# A nanobody against a bacterial alpha/beta hydrolase

This site on a bacterial alpha/beta hydrolase poses a mixed chemical problem. A strand offers backbone hydrogen bonds, a neighbouring helix presents small side chains, and the loop beyond combines nonpolar surface with charge. One binder must complement all three.

Target sequence: MENIKLISKGITCSAWYIPATTDKYMNSRGRPCVVMANGFGGTKDTGLLNFAEPLSKAGFDTFIFDYRGFGESGGFPRQNVSYKNQREDYHAAIAAVRSLPNIDRNRIALWGTS

Starting nanobody: DVQLQASGGGSVQAGGSLRLSCVASQNISDFYFMGWYRQVPGSQRERVALITKYLIFYAGSVEGRFTISRDNAKNSIYLQMNNLKPEDSAVYYCRANDDNDYWGQGTQVTVSS

A model of the two together, with the target as the first chain:
Amino acid sequence: MENIKLISKGITCSAWYIPATTDKYMNSRGRPCVVMANGFGGTKDTGLLNFAEPLSKAGFDTFIFDYRGFGESGGFPRQNVSYKNQREDYHAAIAAVRSLPNIDRNRIALWGTS
Amino acid sequence: DVQLQASGGGSVQAGGSLRLSCVASQNISDFYFMGWYRQVPGSQRERVALITKYLIFYAGSVEGRFTISRDNAKNSIYLQMNNLKPEDSAVYYCRANDDNDYWGQGTQVTVSS
Repeated sequence: MENIKLISKGITCSAWYIPATTDKYMNSRGRPCVVMANGFGGTKDTGLLNFAEPLSKAGFDTFIFDYRGFGESGGFPRQNVSYKNQREDYHAAIAAVRSLPNIDRNRIALWGTS
Repeated sequence: DVQLQASGGGSVQAGGSLRLSCVASQNISDFYFMGWYRQVPGSQRERVALITKYLIFYAGSVEGRFTISRDNAKNSIYLQMNNLKPEDSAVYYCRANDDNDYWGQGTQVTVSS
């Protein structure tokens, strides 16, 4: 697990990158990646690793982040759920993952929880 | 054809600081990422730090001590290295990627106890 600083709208957000433990789905562009964030005021340290671990063993990289205003991410107001802000943060996370080495930019999936 | 020129290496005592610079021959906004790697003789290059428009990464061994930054106007990235340890001694290489890999020539960092 690697600590990543995600930049969203000029605000530093906290993220974790968990490489796959196998190259089962590796191609010339890299491995597929699943981008995850917790909903409803949750944070990345409230159980998302339980989803990330099986995905890593199956051959998927995972990228888990805290929205602005939550957890270890910057931004104000704190703990304010904003659909617009969280949509922007997800777009930043997708763009960040697309720039990582060993990740196939064409195989990025979003993991949603409600 | 991309050229990367790394500089700023040298010798320091443990606990000291150095700042590395890497200048690219083109706009650095054209790269997917840039970063710093280091290598001791007989080992593979290890990733020290990466920077993109959306992401900054540090190796765990340098987090809190090293800071990567970029200056698009100068087509440059930097590595501020504080609280240097003998284990940080290596040749430091700048990398850039746009589906091709480009490497600088390296700059030697030597930290004595």

Residues are numbered sequentially along each chain, without an antibody numbering scheme. Every complex here is a model, and every outcome is a prediction from it rather than a measurement.

Initially, the binder's CDR2 pairs with the target's strand, Tyr54 and Ile56 making backbone hydrogen bonds to Ile7 and Lys5. Binder Leu55 lies between target Ile4, Ala96 and Leu100. In CDR1, Tyr32 and Phe33 rest against target Arg105 and Pro101, while framework Arg47 forms a salt bridge with target Glu2. Each design modifies the best so far, the incumbent, and is compared with it.

Design 1. L50F+Y54M ranks about level with the starting nanobody, which remains the incumbent. In CDR2, Phe50 contacts target Leu100 where leucine touched Pro101. Met54 keeps the backbone bond to target Ile7 and packs against Ala96, giving up Ala92 and Ala95. Binder Leu55 newly reaches target Leu6 and Phe63, so gains and losses in nonpolar contact may balance.

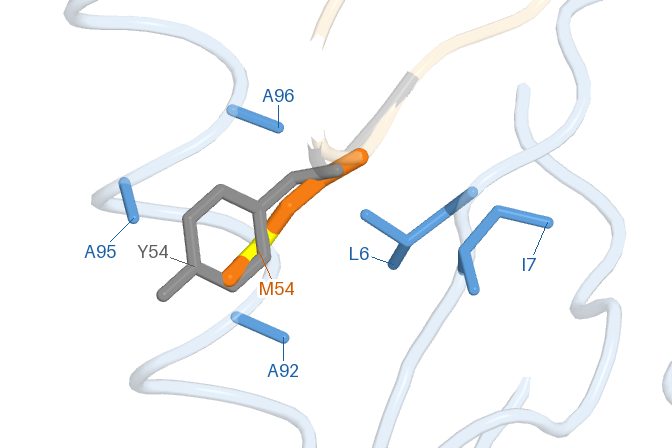
Y54M beside target Leu6, Ile7, Ala92, Ala95 and Ala96, with the old side chain gray, the new one orange and target residues blue. Each close-up shows one of several predicted models, with close polar atoms joined by dashes; some don't hold up in repeat predictions, and the text doesn't count them.

Design 2. T52S+F57Y ranks better and becomes the incumbent. Ser52, in CDR2, retains threonine's hydrogen bond to target Ser99 but no longer packs against it. Tyr57 covers target Glu2 and Ile4 just as phenylalanine did. These contacts do not explain the gain, and neither substitution can be credited separately.

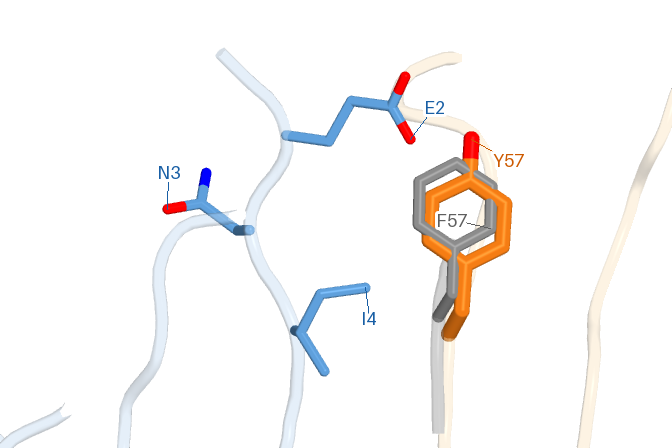
F57Y with target Glu2, Asn3 and Ile4.

Design 3. N97T+D99Y is predicted to be very harmful and is discarded. In the incumbent, both CDR3 residues engage target Arg105, Asn97 by a hydrogen bond and Asp99 by a salt bridge. Neither replacement holds a steady contact with the target. Depriving the arginine of these polar partners is the likely cost.

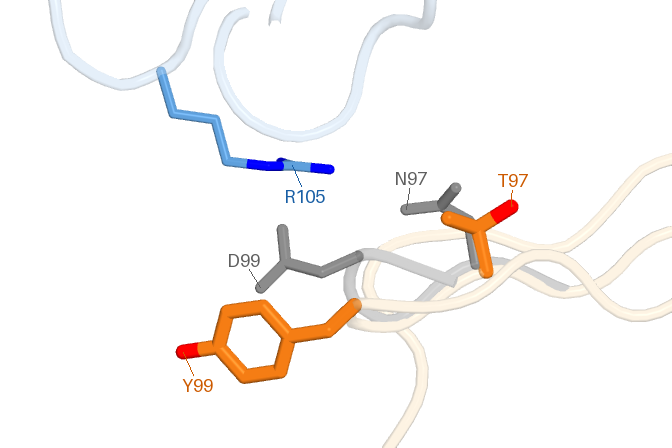
N97T+D99Y with target Arg105.

Design 4. With Y57D, the ranking hardly moves, and Tyr57 stays. The aspartate still touches target Ile4 but brings a negative charge close to Glu2. That both this and the loss of the ring are tolerated suggests a forgiving position, perhaps because water screens the charges.

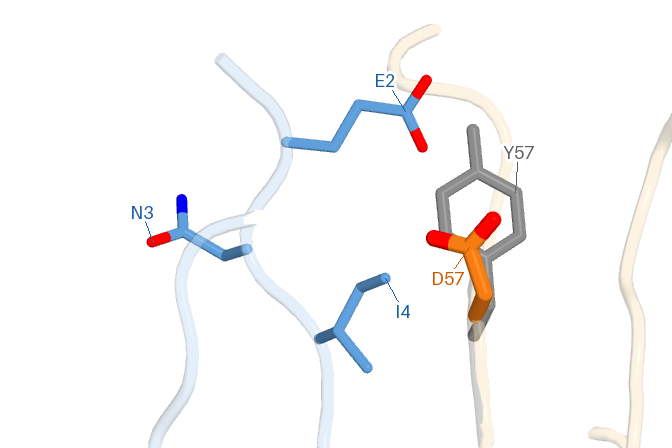
Y57D with target Glu2, Asn3 and Ile4.

Design 5. Y54F is predicted to be harmless, though it does not displace the incumbent. Phenylalanine preserves the backbone bond to target Ile7 and the packing on helical Ala92, Ala95 and Ala96. The tyrosine hydroxyl appears dispensable against these nonpolar side chains.

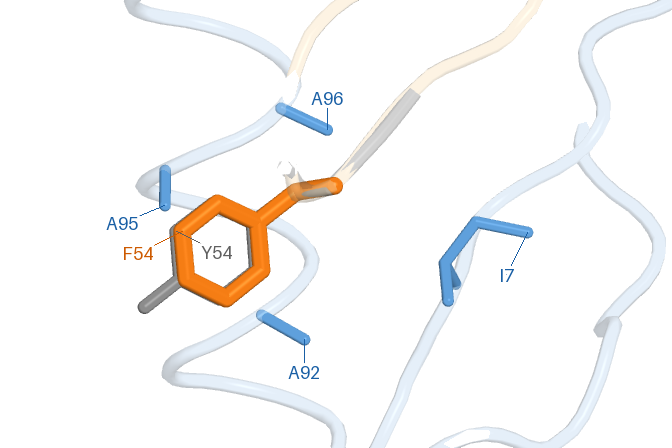
Y54F with target Ile7, Ala92, Ala95 and Ala96.

Design 6. Y32A+L50Y ranks worse and is set aside. Binder Tyr32 lay against target Arg105 and bonded through its backbone to Ser99, whereas alanine only grazes them. Tyr50 adds target Leu100 to the existing Pro101 contact. Losing an aromatic face beside the arginine is a plausible cause, although the two substitutions are not separated.

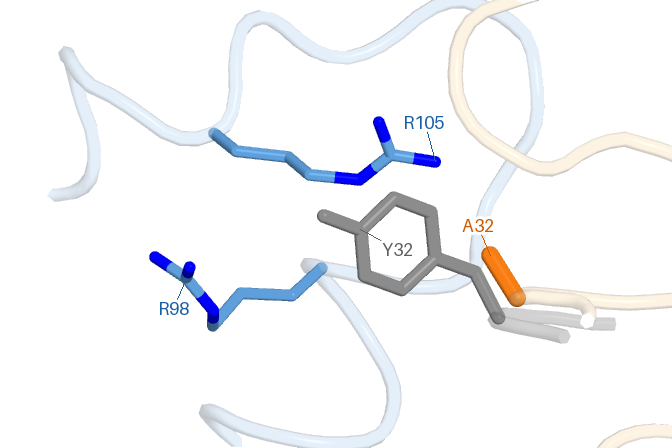
Y32A with target Arg98 and Arg105.

Design 7. Y54V+I56K ranks far below the incumbent. Both CDR2 backbone bonds, to target Ile7 and Lys5, survive, which points to the side chains. Val54 touches target Ala95 and Ala96 but not Ala92, while Lys56 puts a positive residue opposite Lys5. Reduced coverage of the helix, charge repulsion or both could be responsible.

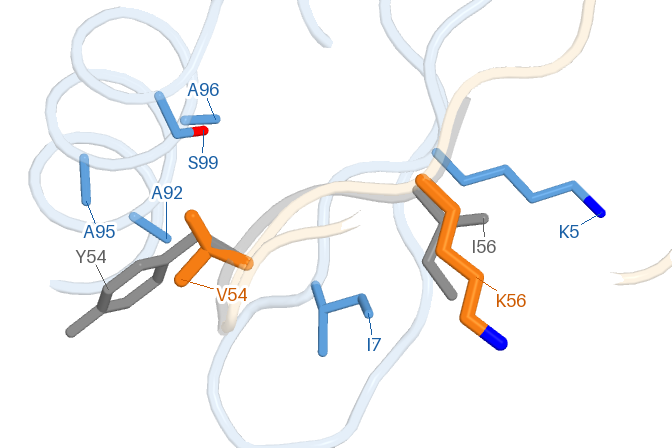
Y54V+I56K with target Lys5, Ile7, Ala92, Ala95, Ala96 and Ser99.

Design 8. For F33R+N97F, the prediction is a large loss. Arg33 still touches target Ser99 and bonds to its backbone, but abandons Pro101. Phe97 merely brushes that proline and cannot replace the hydrogen bond from Asn97 to target Arg105. Binder Tyr32 also leaves Arg105, and Arg47 loses its salt bridge to Glu2. The pair seems to unsettle the interface broadly.

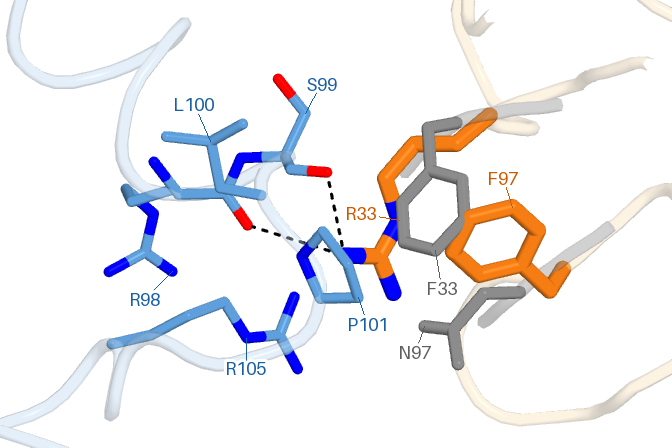
F33R+N97F with target Arg98, Ser99, Leu100, Pro101 and Arg105.

Design 9. Y54K+I56A is predicted to be severely harmful. The model finds no reliable placement for the binder, so new contacts cannot be read. Both original residues pair with the target's strand. A charge facing the helical alanines might disturb that arrangement, as might replacing isoleucine, which favors strand geometry, with alanine.

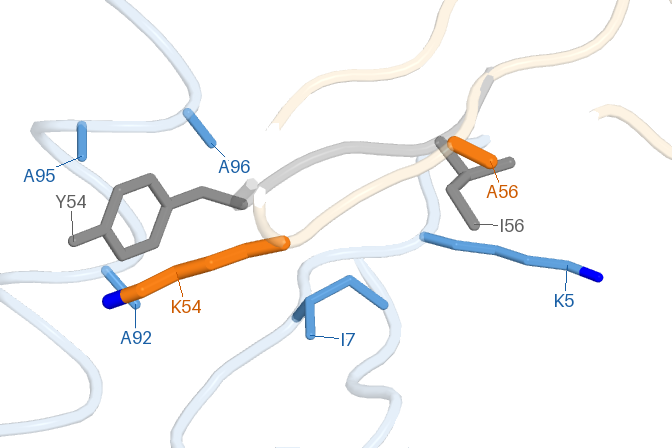
Y54K+I56A, laid onto the earlier design's pose, with target Lys5, Ile7, Ala92, Ala95 and Ala96.

Design 10. Y32S+Y54G ranks much worse, and its binding geometry is uncertain. The substitutions remove one ring from target Arg105 and another from the helical alanines. Glycine can still make backbone bonds, but its flexibility may loosen CDR2. The share of each substitution is unknown.

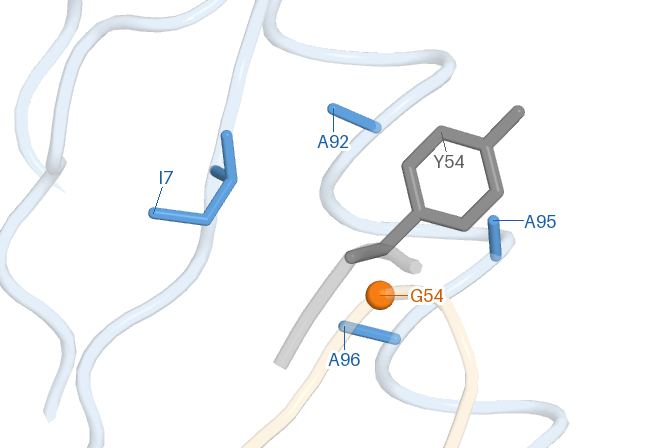
Y54G with target Ile7, Ala92, Ala95 and Ala96.

Design 11. Y32D is predicted to be harmful, so the tyrosine is kept. Asp32 touches target Arg105 and forms a salt bridge with it, but the backbone bond to target Ser99 disappears, as does the contact between binder Leu50 and Pro101. The ring may help seat the binder against this loop in a way that an added ion pair cannot.

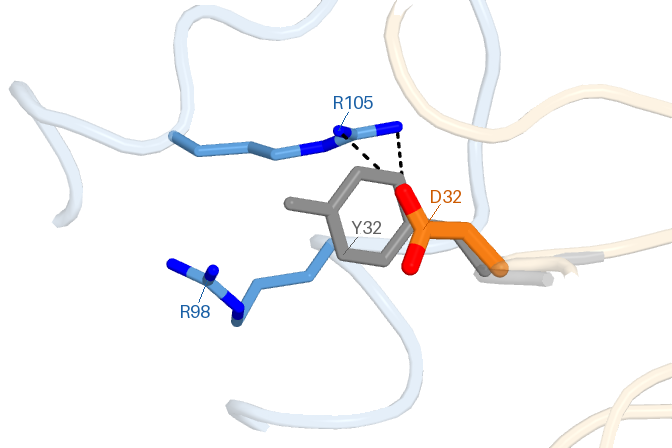
Y32D with target Arg98 and Arg105.

Design 12. Y54D ranks far worse than the incumbent. Aspartate keeps the backbone bond to target Ile7 and touches Ala95 and Ala96, but not Ala92. Binder Leu55 gains contact with target Ser99, while binder Asp99 loses its salt bridge to Arg105. A short carboxylate is costly to strip of water against alanines, and it may shift the whole binder.

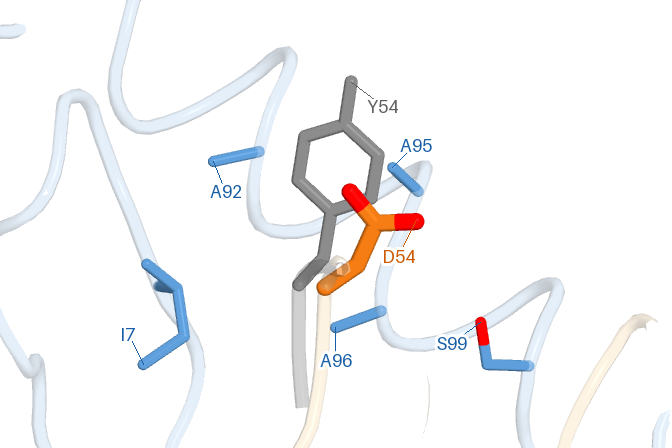
Y54D with target Ile7, Ala92, Ala95, Ala96 and Ser99.

Design 13. Y54Q leaves the ranking essentially unchanged and is not adopted. Glutamine reproduces the backbone bond to target Ile7 and the packing on Ala92, Ala95 and Ala96. Together with phenylalanine and methionine, it suggests that position 54 needs a fairly long, uncharged side chain, which need not be aromatic.

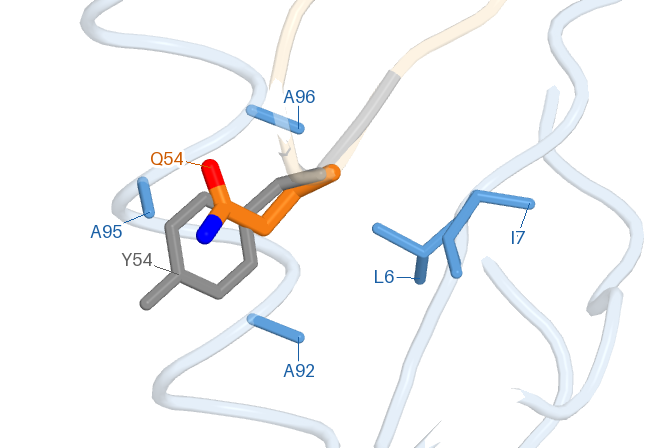
Y54Q with target Leu6, Ile7, Ala92, Ala95 and Ala96.

Design 14. N97D is predicted to be helpful and joins the incumbent. The hydrogen bond from this CDR3 position to target Arg105 becomes a salt bridge, with little change in side-chain shape. Binder Leu55 and Ile56 also gain packing on target Ser99 and Lys5, respectively. Charge complementarity probably drives the gain, here without sacrificing the ring of Tyr32.

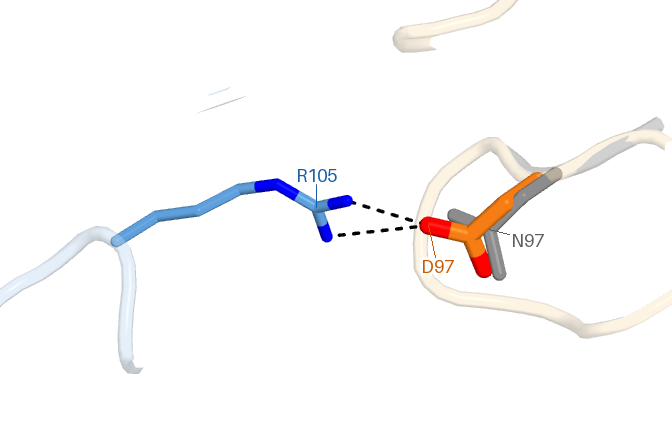
N97D with target Arg105.

Design 15. R95Q ranks worse, and the arginine is retained. This CDR3 residue makes only a glancing contact with target Pro101, and glutamine makes no lasting one. So small a difference hardly explains the result. The arginine may instead support the binder's own loop structure.

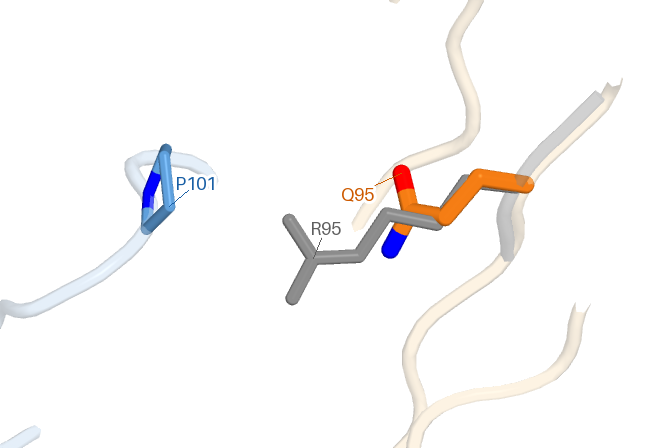
R95Q with target Pro101.

Design 16. L55F+D97N ranks better and takes over as the incumbent. Phe55 meets the same target residues as leucine, namely Ile4, Ala96, Ser99 and Leu100, and binder Tyr58 now packs against Lys5. The restored Asn97 has no steady contact, so its position's salt bridge to Arg105 is gone. Target Ser99 also loses its hydrogen bonds with binder Tyr32 and Ser52 and its contact with Phe33. Because this sequence differs from design 2 only by L55F, the advance over that design belongs to phenylalanine, which probably fills the space between strand and helix more fully.

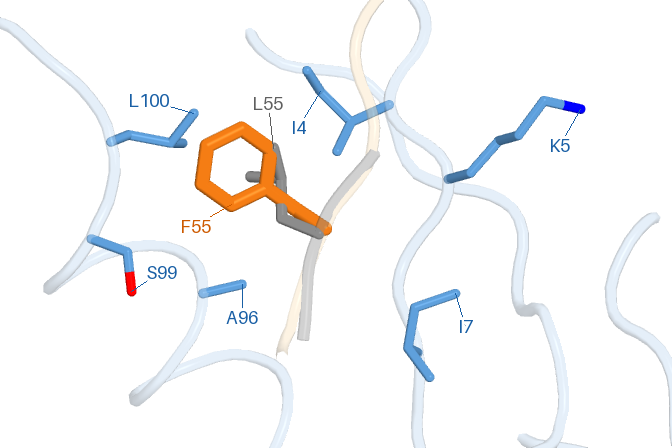
L55F with target Ile4, Lys5, Ile7, Ala96, Ser99 and Leu100.

Design 17. L50F+Y54S ranks far worse, with no dependable model of the complex. In the incumbent, Leu50 touches target Pro101 and Tyr54 covers Ala95 and Ala96. Phe50 was tolerated alongside methionine in design 1, so suspicion falls on the short, polar serine, although the surrounding sequence has since changed.

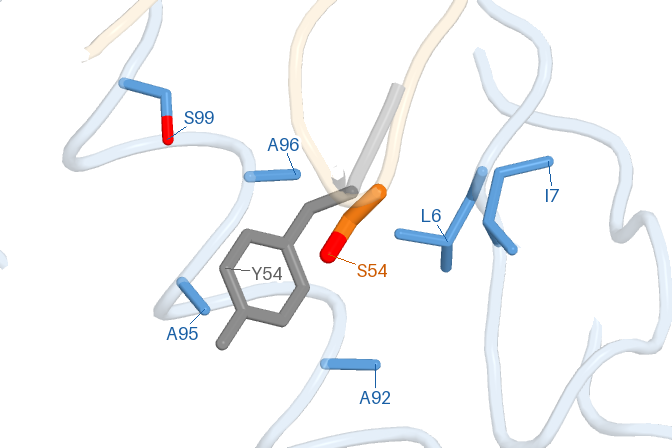
Y54S, laid onto the earlier design's pose, with target Leu6, Ile7, Ala92, Ala95, Ala96 and Ser99.

Design 18. The prediction for L50M+S52Y is strongly harmful, and the binder's position is unresolved. The incumbent's Ser52 sits just within reach of target Ser99, where a tyrosine may find too little room. Methionine could also alter the packing that Leu50 provides on target Pro101.

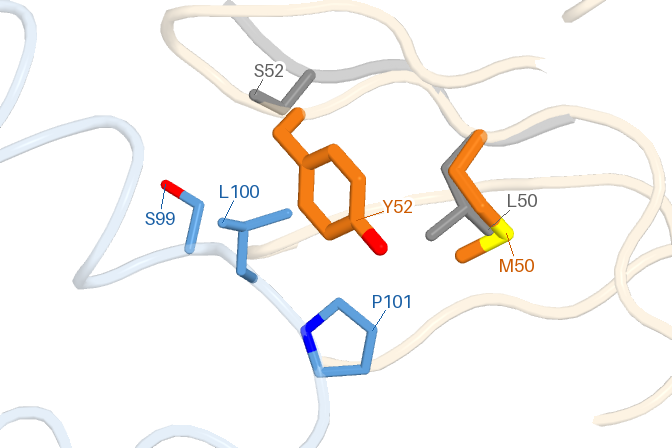
L50M+S52Y, laid onto the earlier design's pose, with target Ser99, Leu100 and Pro101.

Design 19. Y54D+I56A ranks much worse and yields no trustworthy pose. Asp54 was already predicted to be very harmful alone, plausibly because its charge faces the target's alanines. Ala56 also removes most of the side chain that packed against target Lys5, but its separate cost is unknown.

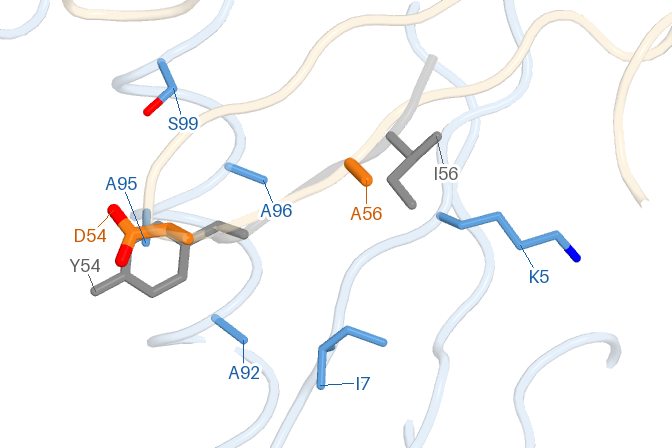
Y54D+I56A with target Lys5, Ile7, Ala92, Ala95, Ala96 and Ser99.

The best overall is design 16, which carries T52S+L55F+F57Y. It ranks far better than the starting nanobody, and its interface is predicted with confidence.

Final nanobody: DVQLQASGGGSVQAGGSLRLSCVASQNISDFYFMGWYRQVPGSQRERVALISKYFIYYAGSVEGRFTISRDNAKNSIYLQMNNLKPEDSAVYYCRANDDNDYWGQGTQVTVSS

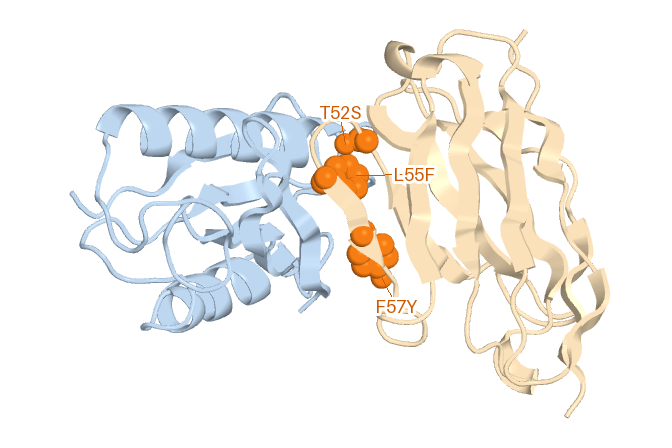
The whole final complex, with the target pale blue, the binder pale orange and the side chains that differ from the start as orange spheres.

The predictions favor a binder whose CDR2 pairs with the target's strand, through backbone bonds from positions 54 and 56 to Ile7 and Lys5. Position 54 suits a long, uncharged side chain over target Ala95 and Ala96, with tyrosine, phenylalanine and glutamine performing alike. Position 55 favors phenylalanine over leucine against target Ile4, Ala96 and Leu100. Isoleucine at 56 and a small residue at 52 are the safer choices, though these were changed only in pairs. Position 57 is permissive.

At the target's loop, the models favor keeping binder Phe33 and Leu50 on Pro101, and Tyr32 and Asp99 on Arg105, with Arg95 retained in CDR3. Aspartate at binder position 97 is predicted to help alongside Leu55, but it is untested with Phe55.

The predictions argue against short or charged residues at 54, against removing the ring at 32, and against stripping away the polar partners of target Arg105. They also caution against judging a substitution by one new bond, since a salt bridge can accompany a worse ranking when neighbouring contacts are lost.